The target is a SoxXA-binding protein from Gammaproteobacteria, with this sequence: MKKLIPIIGLSLMLTGLAQASDDALKAAYESELQETQAAVEKAASVGGEWRDIRWKKSKKKFLPNAIKAAKAGDYVKALNLLDIAKFQAIAGYKQAMAQKNAGPRF

The starting binder is an antibody Fv: VH: EVQLVQSGAEVKKPGSSVKVSCKASGYTLGDDYIHWVRQAPGQGLEWIGEILTHHEYTNYNQKFKDRATLTVDKSTSTAYMELSSLRSEDTAVYYCARHKPPGKPNRGLDIWGQGTLVTVSS VL: DIQMTQSPSSVSASVGDRVTITCKASQGIDNDLAWYQQKPGKSPKLLIYAAGNLQSGVPSRFSDSGSGTDFTLTISSLQPEDFATYFCQQDYDDPWTFGGGTKVEIK

Co-folded model of the target and the binder:
């Protein structure tokens, strides 16, 4: 049976998930991870990936640290970090696409 | 015009707290980091920390981690820095500054507030 | 913490002079270096970011060179508005740190 995952703001979804079972939190994490990874690859493909998402020299490394938190069983922390990584990937893609489209003065 | 406008000067007693505001004008906070930097009289610049304005993700200089608190009120487009347990060596001008990080190189702190003098004396 | 050592601490110069300021990092910081100008009573103003990238609106007489640990800021022909204090800053690692500053004064 395919689950319907509502599209809700992170703070509201995390509030609901704070009261959910570990199985529900794990399922939400796995879905958000896939979406986040896709957004990051899309940003990377146009040169829009921000340094804090996964760059090895960044101390923030939001995506790798989300995966680490999930491996430690902290799915609430993992979901928070994924939301930041996904936000930055989407913003970076939009910024890169705007730079391409703004280019011609020639 | 894009500006960061800070609250006015404050005189505080040791052991108290101060909360400095930093209001974005000409744009709305939401896709940037706001950094806080201080400058003691006749001294250099010291980084306090940063806040990612959309999520309120904070990252502090370890020196300030137990005393500094960075927040954002998105509805008023205003960032705040609170420093507790004030001492005389906290006397400084406190600046907020914007970092809008694109790709892999940082782009520096491109917009600065005018600064807020905080004087701590008994 | 990464220490940023600036030299000289001050320089006395005339309008039209070439001024060079150095900045050394205590470890490699790639090109994660910025330069700021600060006039008395004013906030810092970004001049150069990511070593070699001139901020929009900054005159072309400002340039820098270097990577890794050794960086220089050059003002090719000093103007009256350039008398100020200059800071380097690394944004490679937390905490972000600044050099001690170089005051450029009228000779």

The site combines helical residues, including Arg51, Asp52, Phe62, Asp83, Ile84, Phe87 and Gln88, with loop residues Gly47 to Trp50, Trp55, Lys57, Lys59 and Lys60. Target residues carry no prefix, while H: and L: mark the antibody's heavy and light chains, each numbered sequentially. All structures and verdicts on binding are predictions from a modeled interface, not measurements. Each candidate is made from the running best, initially the starting binder, and compared with it.

What does L:Asp32Glu do in CDR-L1? Predicted affinity is higher, and this candidate becomes the running best. Both acids form a salt bridge with Arg51, so glutamate's extra methylene may simply let the charges meet more comfortably.

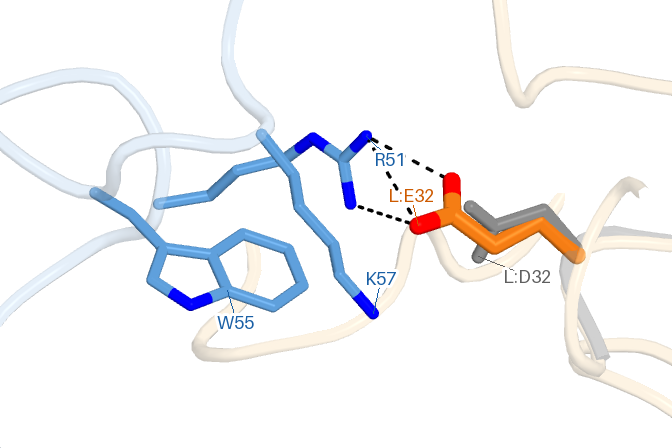
L:Asp32Glu is shown near Arg51, Trp55 and Lys57, with the old binder laid onto the new pose, the old side chain gray, the new one orange and target residues blue. Dashes in these pictures mark polar contacts in a single prediction; a bond that most other predictions lack is treated as absent in the text.

How does H:His54Arg fare in CDR-H2? It is predicted to be tolerated, with no gain, and is not kept. Either side chain rests against Phe87, and arginine's charge finds no new partner.

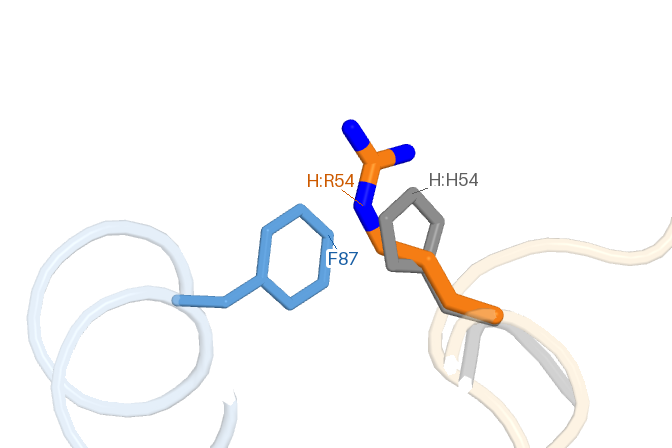
H:His54Arg is shown beside Phe87.

What follows from H:Asp31Gly in CDR-H1? The candidate ranks about the same, so the running best stands. Aspartate and glycine both only graze Trp50 and Phe87, suggesting that the side chain contributes little in this design.

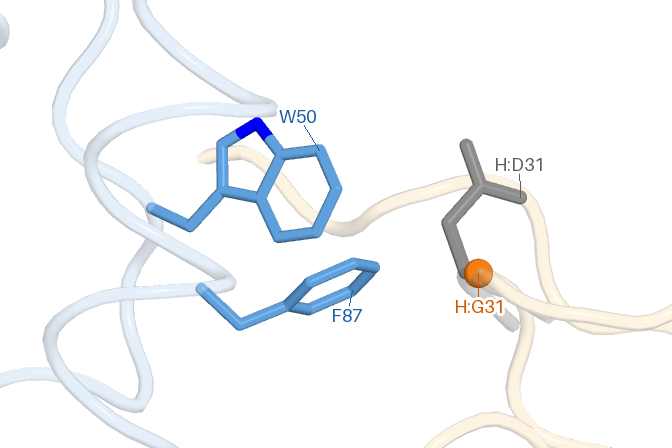
H:Asp31Gly is shown with Trp50 and Phe87.

Does shortening a CDR-H2 acid through H:Glu50Asp matter? Predicted affinity is essentially unchanged, and glutamate stays. The salt bridge to Lys60 survives, although H:Tyr57 loses its contact with that lysine. Either acid seems able to serve here.

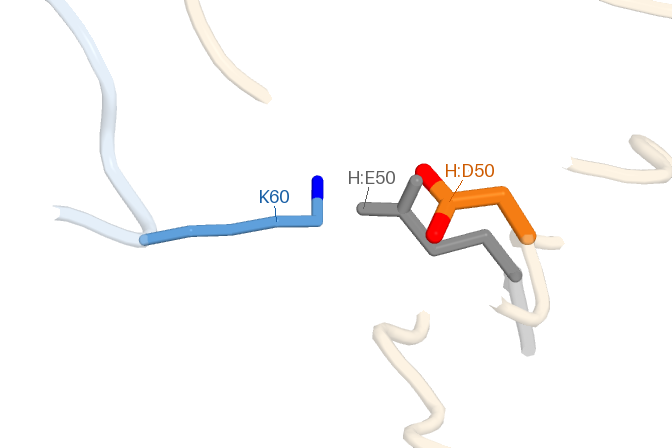
H:Glu50Asp is shown beside Lys60.

Where does H:Gly30Leu + H:Lys104Gln rank? It is about level with the running best and is set aside. H:Gly30 brushes Phe87, whereas leucine has no steady target contact. In CDR-H3, glutamine keeps lysine's contact with Trp55 and hydrogen-bonds to the Glu49 backbone, while a hydrogen bond from its own backbone replaces the packing against Arg51. H:Pro102 also gains contact with Trp50. The two mutations could be neutral or could offset each other.

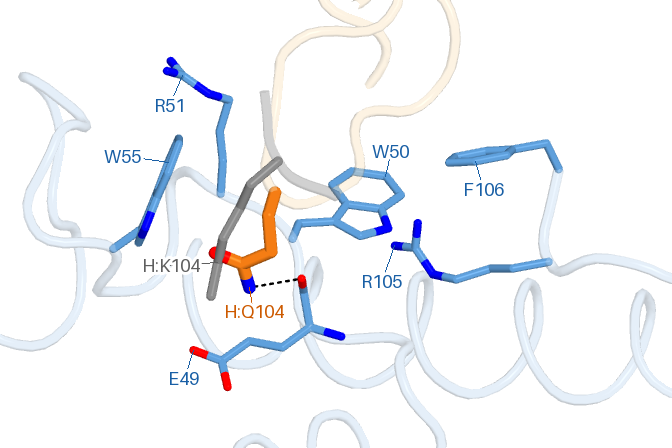
H:Lys104Gln is shown with target residues including Glu49, Trp50, Arg51 and Trp55.

What happens with H:Gly103Arg in CDR-H3? It brings a predicted gain and is carried forward. Glycine offers just a backbone-to-backbone hydrogen bond with Arg51. Arginine still bonds to Arg51 through its backbone, but also lies against Gly48 and hydrogen-bonds to the Gly47 backbone. Elsewhere, H:Tyr33 and H:Pro102 gain contact with Trp50, and H:Pro101 with Gln95. A long hydrogen-bond donor plausibly suits this target loop, whose glycines leave the backbone accessible.

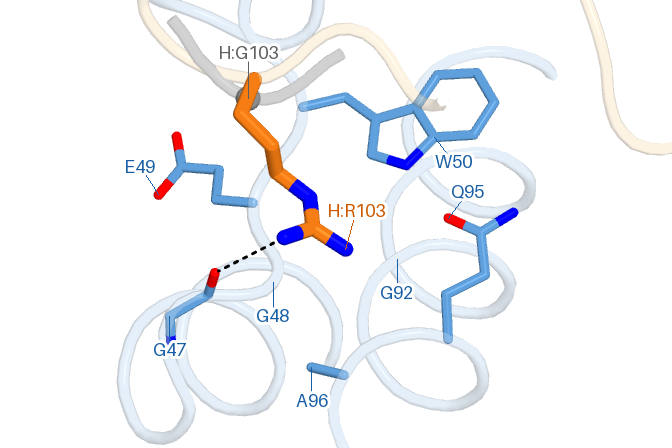
H:Gly103Arg is shown with Gly47 to Trp50, Gly92, Gln95 and Ala96.

What is the effect of L:Asp91Tyr in CDR-L3? The result is a large predicted loss, and aspartate stays. Both residues merely skim Arg51, but the contacts just gained with Trp50 and Gln95 disappear. The bulky ring may disturb the neighboring heavy-chain loops, or the missing charge may matter near Arg51.

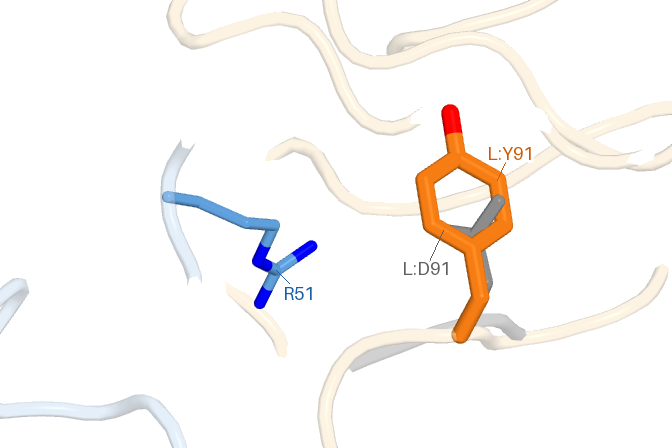
L:Asp91Tyr is shown beside Arg51.

How does H:Glu50Tyr + L:Asp91Gln compare? It ranks lower and is dropped. Tyrosine touches Lys60 but cannot reproduce the salt bridge, and H:Tyr33 loses its contact with that lysine. L:Gln91 has no steady target contact in place of aspartate's faint one with Arg51. Removing acids near basic residues is a plausible cause, though neither mutation can be blamed alone.

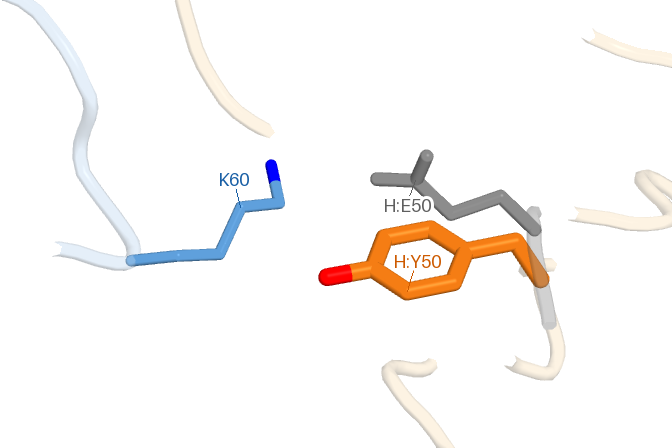
H:Glu50Tyr is shown beside Lys60.

What does H:Pro102Met do in CDR-H3? It is predicted to be damaging and is not kept. Proline nestles against Trp50 and Arg51 and shares a backbone hydrogen bond with Arg51, whereas methionine contacts Ala96 instead. H:Pro101 takes over the Arg51 interactions and leaves Gln95, while H:Lys104 loses its packing against Arg51 and Trp55. The loop appears to shift without the rigid proline.

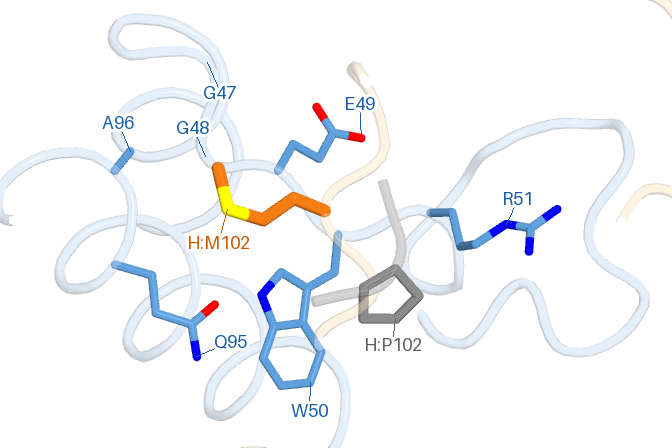
H:Pro102Met is shown with Gly47 to Arg51, Gln95 and Ala96.

And an aromatic ring at that position, H:Pro102Tyr? Predicted affinity is lower, so proline remains. Tyrosine meets Gly48, Trp50 and Gln95, and new backbone hydrogen bonds link H:Asp31 to Gln95 and H:Arg103 to Glu49. Yet the Arg51 backbone bond again passes to H:Pro101, and H:Lys104 again loses its packing. The new contacts apparently do not repay the rearrangement.

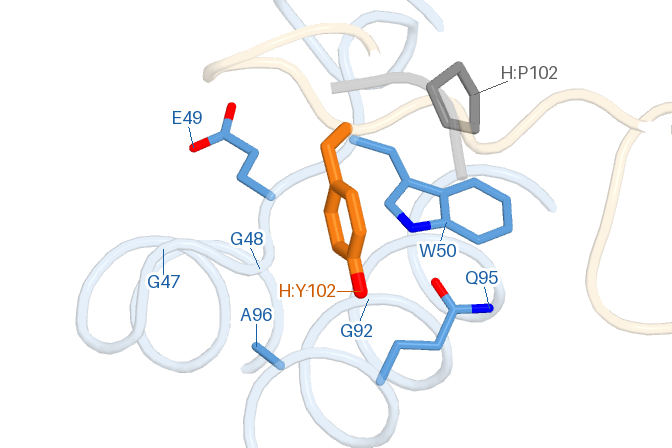
H:Pro102Tyr is shown with Gly47 to Trp50, Gly92, Gln95 and Ala96.

What comes of H:Lys104Arg + H:Pro105Lys? The pair ranks higher and joins the running best. H:Arg104 keeps the Trp55 contact and, in place of lysine's packing against Arg51, bonds to it through the backbone. H:Lys105, like the proline, only grazes Arg51, and it also brushes Trp55. H:Arg103 adds packing against Gly47 and a backbone-to-backbone bond with Arg51. Trp50 trades H:Tyr33 and H:Pro102 for H:Asp31, and H:Pro101 leaves Gln95. Arginine's flat, charged tip may suit the Trp55 ring, but this candidate does not separate the two mutations.

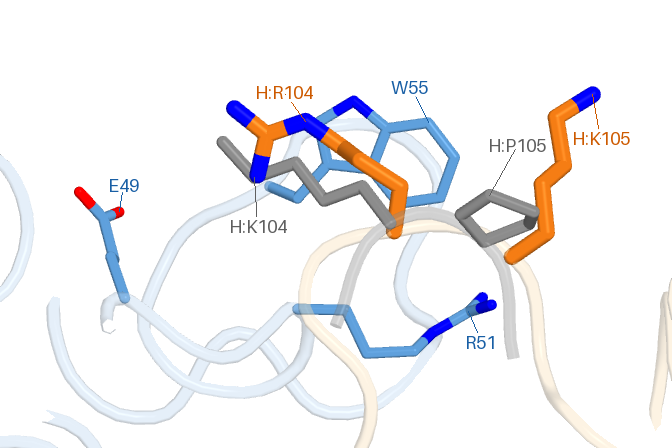
H:Lys104Arg + H:Pro105Lys is shown with Glu49, Arg51 and Trp55.

How does H:Arg104Lys + L:Glu32Asp fare? It ranks far worse and is discarded. Lysine makes the same kinds of contact as arginine, but the shorter light-chain acid loses the Arg51 salt bridge and has no steady partner. That loss probably contributes, although both mutations may share the cost.

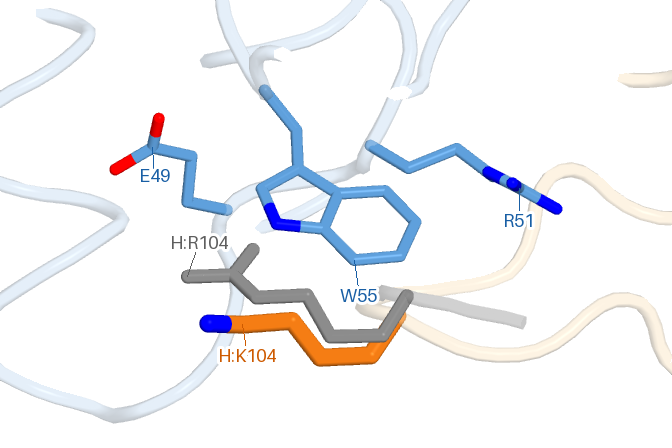
H:Arg104Lys is shown with Glu49, Arg51 and Trp55.

What about H:Pro102Leu? This is a predicted loss, and the running best stands. Leucine preserves the backbone bond with Arg51 but not proline's snug fit against it. Next door, H:Arg103 loses its hold on Gly47 and its backbone-to-backbone bond with Arg51, again suggesting that proline positions its neighbors.

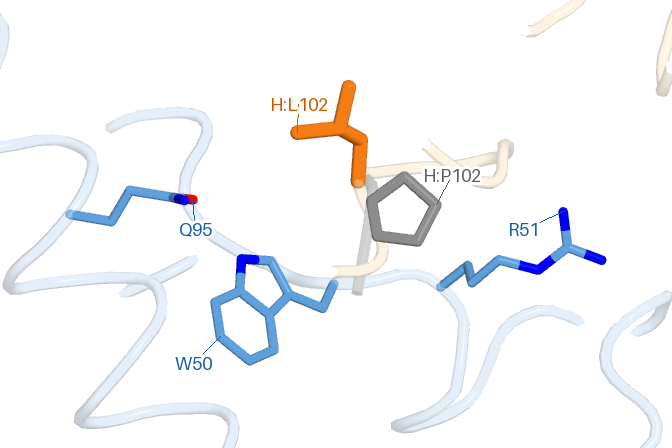
H:Pro102Leu is shown with Trp50, Arg51 and Gln95.

What does adding a charge through H:Asn106Asp do in CDR-H3? Predicted affinity is lower, and asparagine stays. Asparagine lies against Arg51, whereas aspartate hardly reaches it and forms no salt bridge. H:Arg103 also loses its packing against Gly47. An opposite charge nearby seems insufficient without suitable geometry.

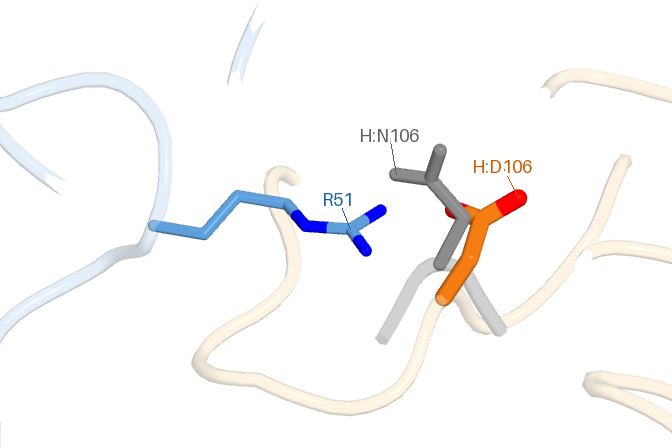
H:Asn106Asp is shown beside Arg51.

Where does H:Asp31Tyr + H:Asn106Tyr land? It ranks lower and is not adopted. H:Tyr31 retains contact with Phe87 but exchanges Trp50 for Ala91, while H:Tyr106 still meets Arg51. Leaving Trp50 is a doubtful explanation, since glycine at H:31 is tolerated in an earlier design, and the contacts do not settle which mutation is responsible.

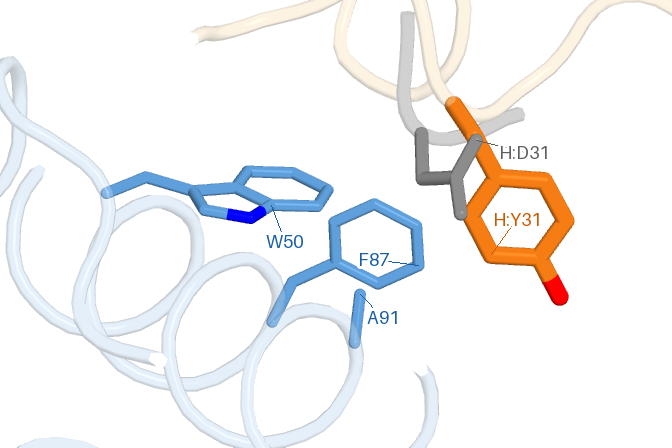
H:Asp31Tyr is shown with Trp50, Phe87 and Ala91.

How does the design respond to H:Pro101Asn? The mutation is predicted to be damaging and is left out. Both residues contact Trp50, but H:Arg103 no longer rests against Gly47. A more flexible backbone may hold the loop less precisely.

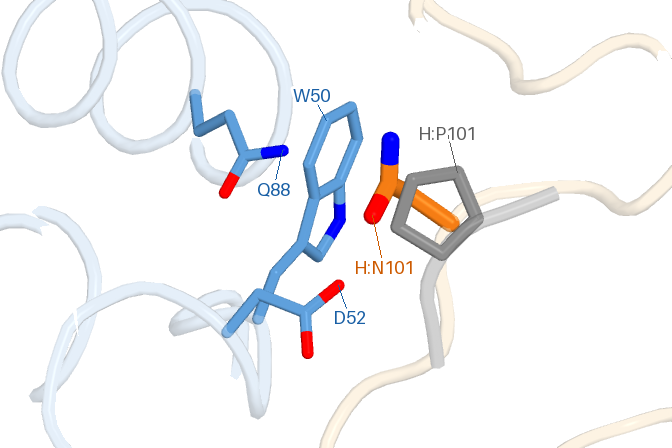
H:Pro101Asn is shown with Trp50, Asp52 and Gln88.

What does H:Arg104Lys do on its own? It ranks worse, so arginine is retained. The Arg51 hydrogen bond and Trp55 contact both persist, leaving the difference unexplained by contacts alone. Still, this candidate isolates a predicted benefit of arginine, and the larger loss with H:Arg104Lys + L:Glu32Asp implies that L:Glu32 matters too.

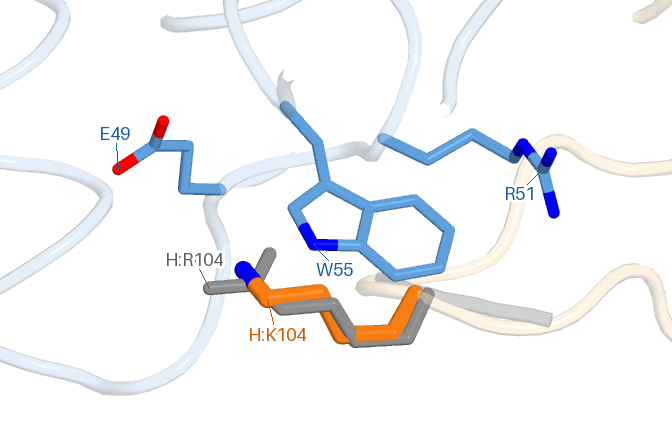
H:Arg104Lys is shown near Glu49, Arg51 and Trp55.

What is the outcome of H:Arg104Tyr? Predicted affinity is much lower, and the candidate is dropped. The backbone hydrogen bond to Arg51 remains, but the Trp55 contact is gone. Arginine, lysine and glutamine can all reach that ring, so a long, flexible side chain seems to fit where a stiff aromatic one does not.

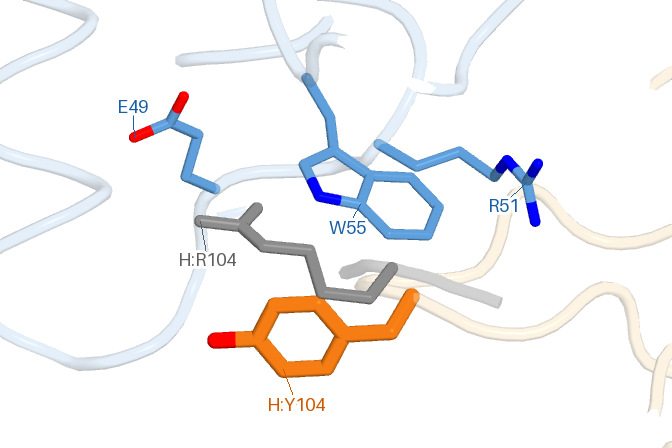
H:Arg104Tyr is shown with Glu49, Arg51 and Trp55.

The overall best carries L:Asp32Glu + H:Gly103Arg + H:Lys104Arg + H:Pro105Lys. It ranks far higher than the starting binder, and its interface is predicted with confidence. Its sequence is: VH: EVQLVQSGAEVKKPGSSVKVSCKASGYTLGDDYIHWVRQAPGQGLEWIGEILTHHEYTNYNQKFKDRATLTVDKSTSTAYMELSSLRSEDTAVYYCARHKPPRRKNRGLDIWGQGTLVTVSS VL: DIQMTQSPSSVSASVGDRVTITCKASQGIDNELAWYQQKPGKSPKLLIYAAGNLQSGVPSRFSDSGSGTDFTLTISSLQPEDFATYFCQQDYDDPWTFGGGTKVEIK

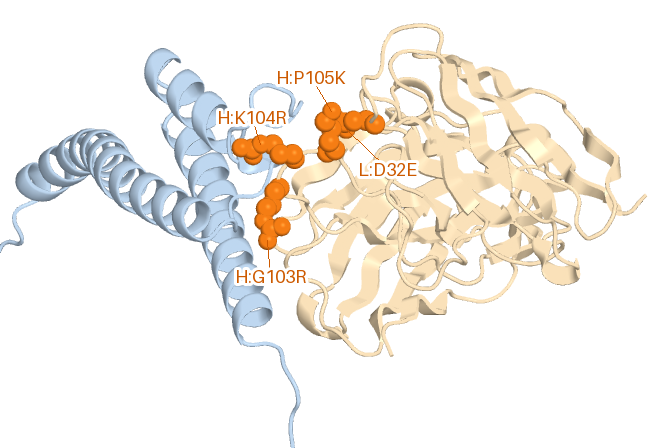
The whole final complex is shown with the target pale blue, the binder pale orange and the side chains that differ from the start as orange spheres.

Against this target, the predictions favor acids that reach its basic residues: glutamate at L:32 for Arg51, and either glutamate or aspartate at H:50 for Lys60. L:Asp30 and L:Asp93 pair with Lys57 and Lys59. Among the aromatic residues, H:Tyr33 hydrogen-bonds to Asp52 and Gln88, H:His55 engages Asp83, Ile84 and Phe87, and H:Tyr57 covers Lys60, Phe62 and Ile84. These last five binder positions are never varied, so their support comes from modeled contacts alone.

In CDR-H3, the predictions favor prolines at H:101 and H:102 beside Trp50 and Arg51, arginine at H:103 for the Gly47 backbone, arginine at H:104 against Trp55, and asparagine at H:106 beside Arg51. They argue against replacing those prolines, shortening L:Glu32, putting aspartate at H:106, removing the acids at H:50 and L:91 together, and especially placing tyrosine at L:91 or H:104.